The target is an acyl carrier protein from Alphaproteobacteria, and the binder is a 91-residue minibinder.

Target sequence: MTTPLTDAETLRAWLKSYISAVLDLEADTVSTAVPFDSYGLDSVEAVIMAGVMEEEFSIRIDPTMVFEDPSIDGLVKALQGAGLVR
Starting binder sequence: RNRIIRAAEQLIRYLEENDEISAEDAVHIVDTIIEMAEKILEEDDGDHAEEIIELIQELMELKADIKENGVSPEQKERIIEILRKAIEILQ

In silico complex, binder last:
Amino acid sequence: MTTPLTDAETLRAWLKSYISAVLDLEADTVSTAVPFDSYGLDSVEAVIMAGVMEEEFSIRIDPTMVFEDPSIDGLVKALQGAGLVR
Amino acid sequence: RNRIIRAAEQLIRYLEENDEISAEDAVHIVDTIIEMAEKILEEDDGDHAEEIIELIQELMELKADIKENGVSPEQKERIIEILRKAIEILQ
């Protein structure tokens, strides 16, 4: 038995919503393609976000996934590469 | 704050679960801990300021050593100790 994987579009929407809520921004100002620090999400907050994602989606996320390509698209790509997101 | 504690706990668990960490990843972790310490310093009007500044200085030295020599088990344990101390200060 396998649980269906979260799709990338669902995850991008969740990330935009989370980041906009944390930073008190409009969701459409949160680009998926730019580095997190471009709109003010620092690395501490990015690690926190990964922990929230683990609980929300019941997946294991290494904190380093938010460091190497630190954008929404980069995180989604890393999770897809690890087989955690389709 | 509780959010900073959560971040510190995640980093500790990652470090404890992974025996081998690239120097690049270790530097990013140390930079994150430095940011964490800076946030604690901003929030703490109390007597922890000198202690926090000393931790930041240690972290900068660890980062330079890791860049030159890579990550050792001893350095990894010291990073974990610093994270645990940050949690203690916030509690």
């Amino acid at each position: 038995m396998t649980t269906p994987l979260t799709d990338a579009e669902t995850l991008r929407a969740w990330l935009k919503s989370y980041i906009s809520a944390v930073l008190d921004l409009e969701a459409d100002t949160v680009s998926t393609a730019v580095p997190f620090d471009s709109y003010g999400l620092d690395s501490v907050e990015a690690v926190i976000m990964a922990g929230v994602m683990e609980e929300e989606f019941s997946i294991r996320i290494d904190p380093t996934m938010v460091f190497e390509d630190p954008s929404i698209d980069g995180l989604v790509k890393a999770l897809q590469g690890a087989g955690l997101v389709r | 704050r509780n959010r900073i504690i959560r971040a510190a706990e995640q980093l500790i668990r990652y470090l404890e679960e992974n025996d081998e960490i690239s120097a690049e990843d270790a530097v990013h972790i140390v930079d994150t801990i430095i940011e964490m310490a800076e946030k604690i310093l901003e929030e703490d009007d109390g007597d922890h300021a000198e202690e926090i500044i000393e931790l930041i200085q240690e972290l900068m030295e660890l980062k330079a050593d890791i860049k030159e020599n890579g990550v050792s088990p001893e350095q990894k344990e010291r990073i974990i100790e610093i994270l645990r101390k940050a949690i203690e200060i916030l509690q």

Everything below, structures and outcomes alike, was computed by a structure prediction model; nothing has been tested at the bench.

## Step 1: Y14->R

Y14 sits on the binder's helix 1, and this substitution replaced its aromatic ring with a long, positively charged chain. It is predicted to be deleterious. In the starting design, Y14 rested against the target's D62, P63 and T64. The arginine was not placed with confidence in any one position, so those contacts could not be counted on. D62 is acidic and might have been expected to welcome a positive charge, but that attraction evidently did not make up for the lost ring. The starting design stayed as the template.

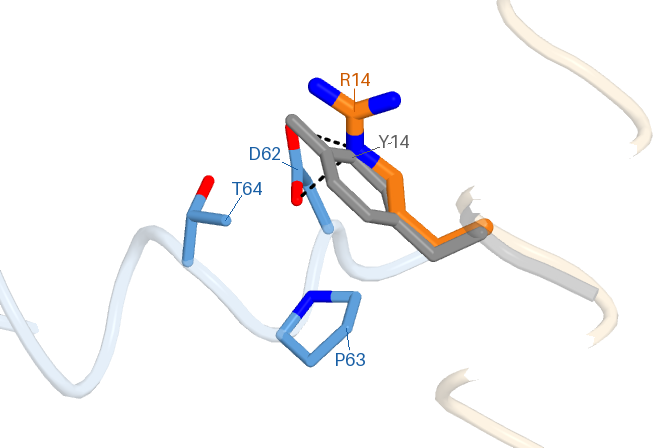
Close-up of Y14->R near target residues D62, P63 and T64, with the old side chain in gray, the new one in orange and the target's residues in blue. Here and below, any dashes link polar atoms that lie close in one sampled model; the text counts only contacts that most of the models share.

## Step 2: Y14->W

The same position was changed again, this time from one aromatic residue to a larger one. The substitution is predicted to be strongly beneficial, and W14 was carried forward into the template. Where Y14 had met D62, P63 and T64, W14 kept D62 and P63 and also reached V47, A50, V66 and F67 on the target. Its side chain formed an H-bond to the backbone of I61 as well. The likely reason is size: a broader aromatic surface can cover more of this largely nonpolar patch. Nearby, the binder's Q10 gained an H-bond to the target's E54, while A7 and L11 each gave up a contact.

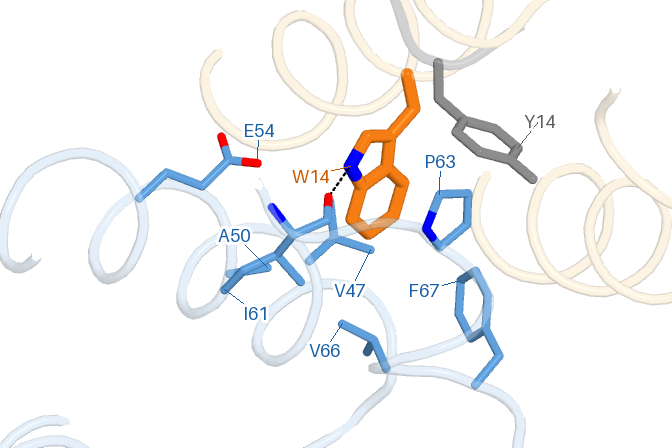
Close-up of Y14->W with target residues V47, A50, E54, I61, P63, V66 and F67.

## Step 3: E35->H

E35 lies on helix 2 of the binder, at the other end of the interface. Replacing it with histidine is predicted to be neutral, and the template did not change. The glutamate had mixed contacts: it packed against the target's D42 and V44 and made an H-bond to S43, but its negative charge sat close to that of D42. H35 kept only a slight touch on V44. A plausible reading is that losing the H-bond and packing was offset by removing the repulsion between two acids.

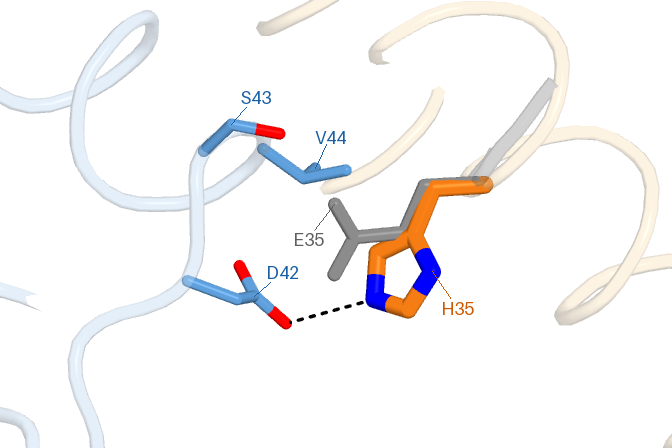
Close-up of E35->H with target residues D42, S43 and V44.

## Step 4: W14->T/D25->E

This pair combined a drastic cut in size on helix 1 with a mild change on helix 2, where one acid replaced another. Together they are expected to be a much weaker binder, so the template kept W14 and D25. T14 only grazed D62, P63 and T64, losing the tryptophan's contacts with V47, A50, V66 and F67 and its H-bond to the backbone of I61. E25 still packed against T64 but lost the H-bonds that D25 had made there. The small threonine probably could not fill the space left by the tryptophan, though the pair does not show how much of the harm came from each substitution.

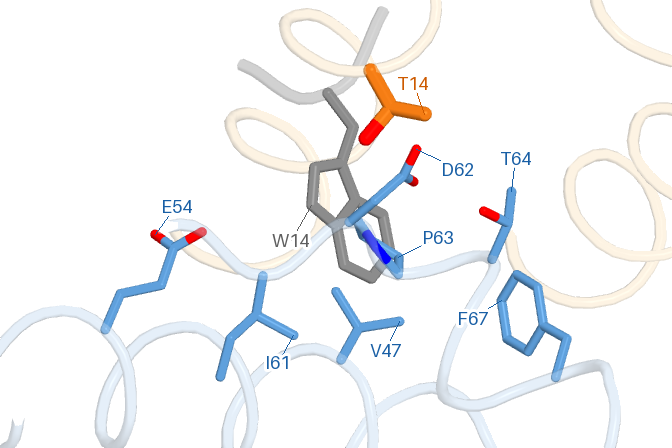
Close-up of W14->T with target residues V47, E54, I61, D62, P63, T64 and F67.

## Step 5: I29->T/E35->V

Both substitutions fall on helix 2. One swapped a nonpolar residue for a smaller polar one, and the other swapped an acid for a small nonpolar residue. Predicted binding is weaker, and the template stayed put. I29 had packed against the target's F67, whereas T29 hardly met it. V35 kept the contact with V44 and removed the acid near D42, but it gave up the H-bond to S43 and the packing on D42. The weaker contact with F67 may have contributed, since threonine offers less nonpolar surface, but the two changes were not separated.

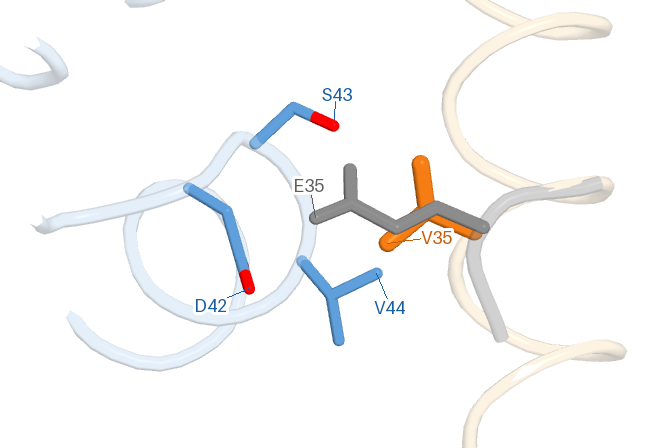
Close-up of E35->V with target residues D42, S43 and V44.

## Step 6: R6->I/E35->L

Here a charged residue on each helix gave way to a nonpolar one. The pair is predicted to be beneficial, and both I6 and L35 entered the template. R6 had packed on the target's I48 and formed a salt bridge with E55; I6 kept the packing and lost the salt bridge. L35 held on to both D42 and V44, gave up the H-bond to S43, and no longer set a negative charge beside D42. Trading charge for nonpolar surface next to I48 and V44 is a reasonable explanation, although the credit cannot be divided between the two positions.

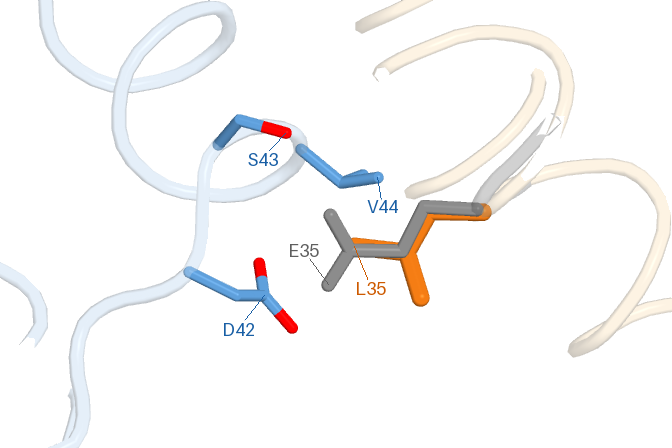
Close-up of E35->L with target residues D42, S43 and V44.

## Step 7: A7->G/H28->N

A7, on helix 1, faces the target's I48, and H28, on helix 2, faces F67. The pair trimmed the first to glycine and replaced the second with a smaller polar residue. It is predicted to be deleterious, so the template was kept. G7 made only faint contact with V47 and I48, while N28 still packed against F67. Elsewhere, I6 lost I48 and W14 lost V47, although Q10 picked up new H-bonds to the backbone of G51 and I61. The reduced packing around V47 and I48 may explain the result, but the contacts do not settle it.

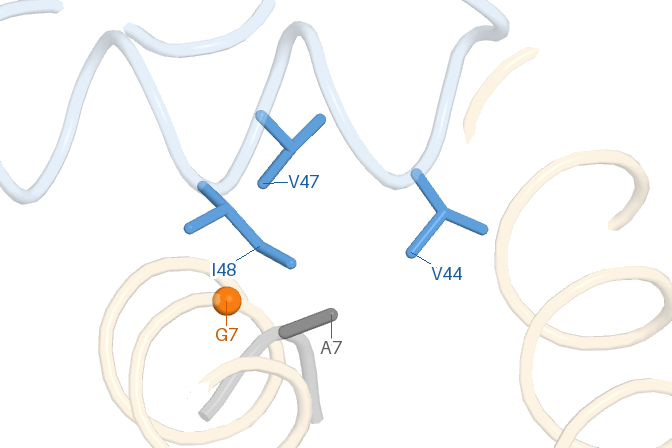
Close-up of A7->G with target residues V44, V47 and I48.

## Step 8: Q10->L/W14->Y

Both positions are on helix 1. Q10 became nonpolar, and the tryptophan went back to the tyrosine of the starting design. Predicted binding is stronger, and L10 and Y14 became part of the template. Q10 had packed on V47 and made an H-bond to E54; L10 gave up that bond and packed on V47, A50 and P63 instead. Y14 returned to D62, P63 and T64, without the tryptophan's wider reach. L10 thus covered part of the nonpolar surface that W14 had held, which may be why the smaller ring was acceptable here. The binder's R3 also gained an H-bond to Y18.

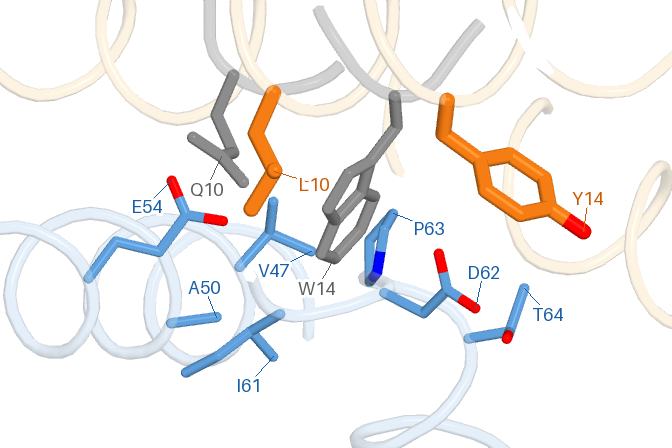
Close-up of W14->Y and Q10->L with target residues V47, A50, E54, I61, D62, P63 and T64.

## Step 9: A7->G/V30->I

A7 was trimmed to glycine again, now alongside a slightly larger nonpolar residue at position 30 of helix 2. The pair is predicted to be neutral, and the template was unchanged. A7 had packed on V47 and I48, and G7 met them only lightly. Neither V30 nor I30 had a steady contact with the target. Alanine's side chain is tiny, so there was probably little to lose.

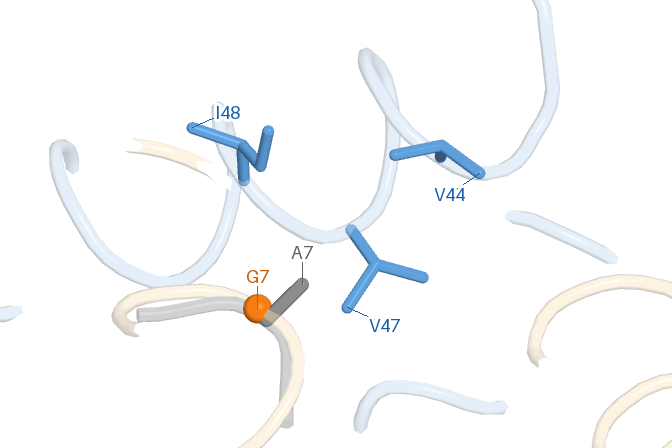
Close-up of A7->G with target residues V44, V47 and I48.

## Step 10: D19->P/H28->N

D19 sits in a loop of the binder, away from any steady target contact, and H28 packs against F67 from helix 2. Changing both is predicted to make no real difference, and the template stayed as it was. P19 touched nothing on the target, just like the aspartate, and N28 kept the packing on F67. With the interface essentially preserved, a flat result is unsurprising.

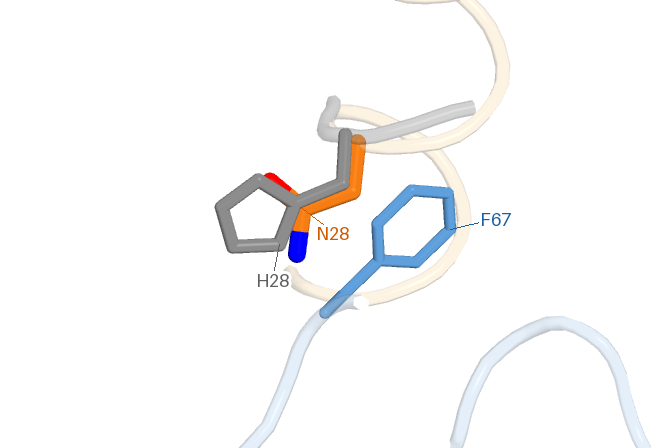
Close-up of H28->N with target residue F67.

## Step 11: A7->L

This substitution made position 7 larger instead of smaller. It is predicted to be deleterious, and A7 remained in the template. L7 kept V47 and I48 and added V44, so its own contacts grew. Meanwhile, R3 lost its H-bond to Y18 and M36, on helix 2, lost its packing on V44. The larger side chain perhaps crowded its neighbors, which would explain how more contact at one position came with a worse result overall.

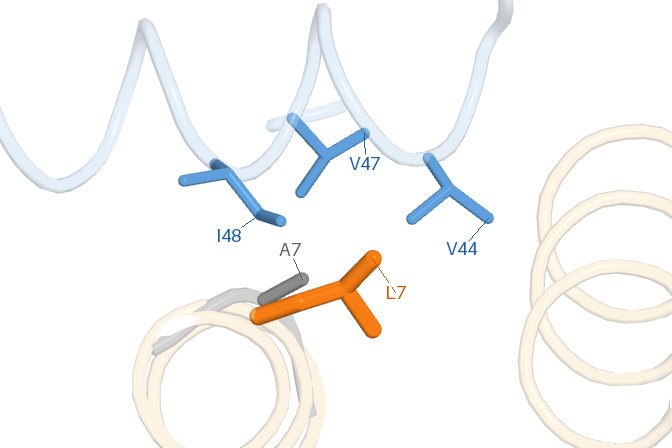
Close-up of A7->L with target residues V44, V47 and I48.

## Step 12: I6->E/M36->H

One substitution put a negative charge on helix 1 where I6 had packed on the target's G51. The other replaced the nonpolar M36 on helix 2 with histidine. The pair is expected to be a much weaker binder, and the template was not altered. E6 had no steady contact with the target, while H36 still packed on V44. R3 also lost its H-bond to Y18, and L10 its contact with A50. Glutamate is a poor substitute for a nonpolar side chain, particularly with the target's acidic E55 in the area, but M36->H may have added to the harm.

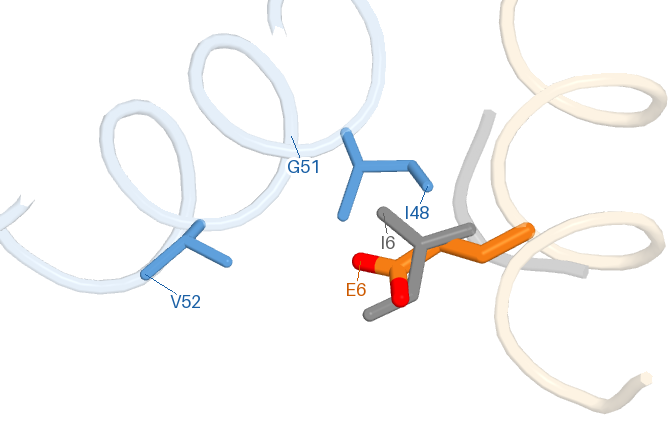
Close-up of I6->E with target residues I48, G51 and V52.

## Step 13: H28->N

Here the change at position 28 was made on its own. It is predicted to be neutral, and H28 stayed in the template. Both the histidine and the asparagine packed on the target's F67. The contact appears not to depend on the histidine ring.

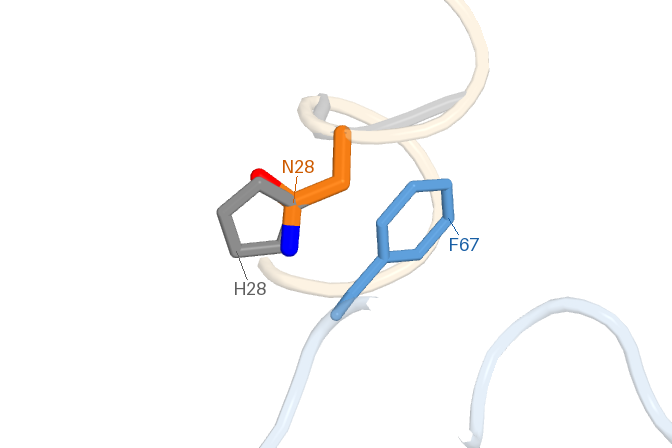
Close-up of H28->N with target residue F67.

## Step 14: A7->G

The glycine at position 7 was also tried alone. This substitution is predicted to be neutral too, and the template kept A7. Packing on V47 and I48 faded to a light touch, with no other contact changes. Against this template, the alanine's methyl group seems to contribute little.

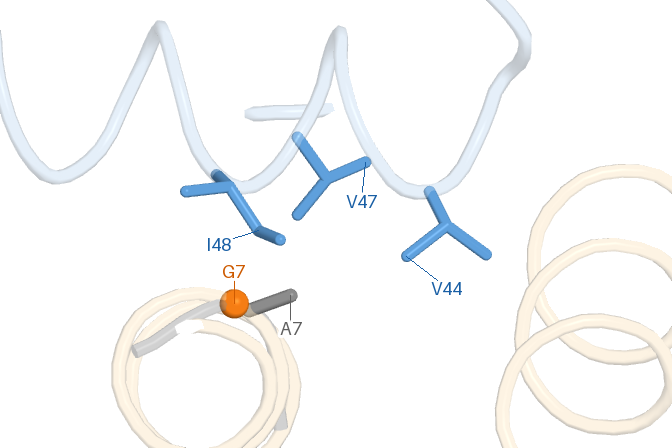
Close-up of A7->G with target residues V44, V47 and I48.

## Step 15: R3->V/R13->Y

Two arginines on helix 1 were replaced, one by a small nonpolar residue and the other by an aromatic one. Predicted binding is much weaker, so both arginines stayed. R3 had formed a salt bridge with E45, made an H-bond to Y18 and packed on I48; V3 only brushed I48. R13 had paired with E54 and made an H-bond to the backbone of I61, despite lying close to the like-charged R60. Y13 had no steady contact, and the binder's E17 lost its salt bridge with R60. Losing several charged and polar contacts at once is the likely cause, with the shares of R3 and R13 unresolved.

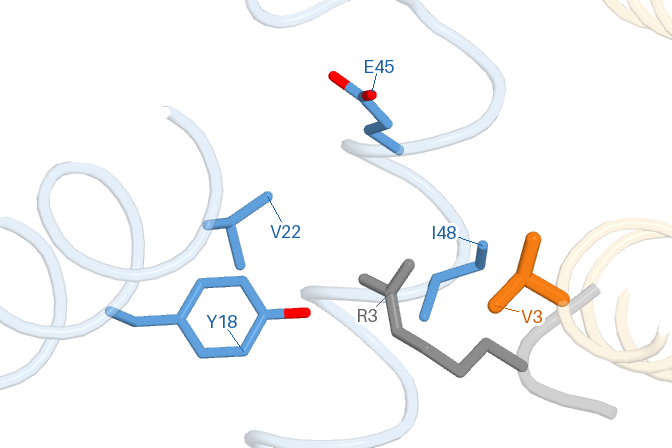
Close-up of R3->V with target residues Y18, V22, E45 and I48.

## Step 16: R3->P/I6->T

Position 3 changed again, this time to proline, together with a smaller, polar residue at position 6. The pair is predicted to be neutral, and the template remained the same. P3 lost the salt bridge with E45 and the H-bond to Y18 but still packed on I48. T6 kept the packing on G51. The retained packing may have helped, though the contacts do not fully explain why losing the salt bridge cost so little.

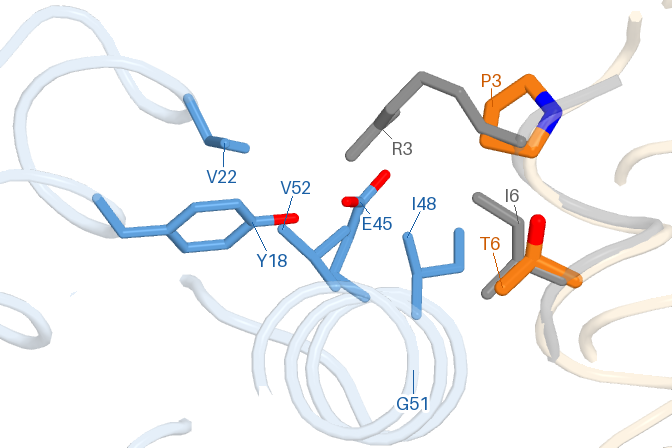
Close-up of R3->P and I6->T with target residues Y18, V22, E45, I48, G51 and V52.

## Step 17: L10->F/R13->M

L10 was enlarged to an aromatic residue, and R13 was replaced by an uncharged one. The pair is predicted to be strongly deleterious, and the template kept L10 and R13. F10 held V47, A50 and P63 and added G51 and E54. M13, however, had no steady contact, so the salt bridge with E54 and the H-bond to the backbone of I61 were gone. I6 also lost its packing on G51. The loss of R13's charge is a likely contributor, but a poorer fit for the bulkier F10 cannot be ruled out.

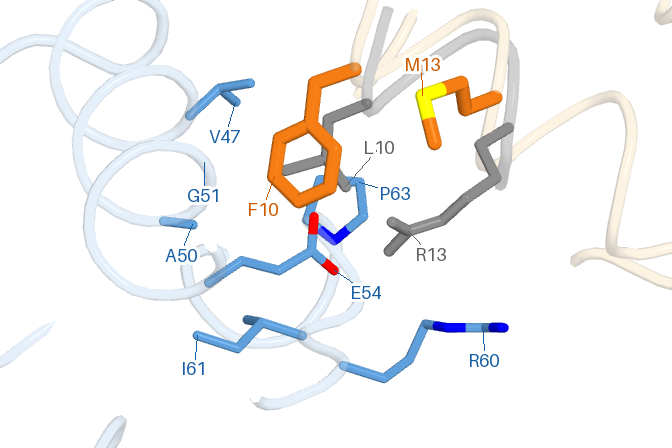
Close-up of L10->F and R13->M with target residues V47, A50, G51, E54, R60, I61 and P63.

## The final design

The best design was the template formed in step 8. It differs from the starting design by R6->I, Q10->L and E35->L, with position 14 back to its original tyrosine, and it is expected to be a much stronger binder than the start.

Final binder sequence: RNRIIIAAELLIRYLEENDEISAEDAVHIVDTIILMAEKILEEDDGDHAEEIIELIQELMELKADIKENGVSPEQKERIIEILRKAIEILQ

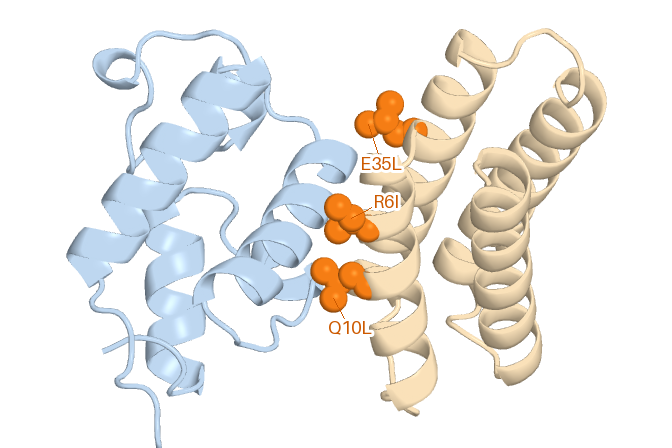
The whole final complex, with the target in pale blue, the binder in pale orange, and the side chains that differ from the start as orange spheres.

## What this target wants from a binder

The predictions favor a nonpolar center on helix 1, facing the target's V47, I48, A50, G51 and P63. Leucine at position 10 suits this surface, as does a nonpolar or small uncharged residue at position 6; a negative charge there is best avoided. Position 7 should stay small: glycine alone was neutral, while leucine was harmful.

Position 14 calls for an aromatic residue. Tryptophan did better than tyrosine in the original setting, but tyrosine served well once L10 was beside it. Arginine was harmful there, and threonine was part of a pair that did much worse.

Around this center, charge matters. R13 looks worth keeping for its contacts with E54 and the backbone of I61, since both pairs that removed it were strongly harmful, though neither isolates it. R3 matches E45, yet its loss was tolerated in one pair, so its importance is less certain.

On helix 2, leucine at position 35 fits beside V44 and avoids placing an acid near D42, although its benefit was seen only together with R6->I. Position 28 is forgiving, since histidine and asparagine both pack on F67. Overall, the predictions favor nonpolar side chains against the target's nonpolar patch, positive charges opposite its acids, and caution with added bulk, even when it brings more contacts.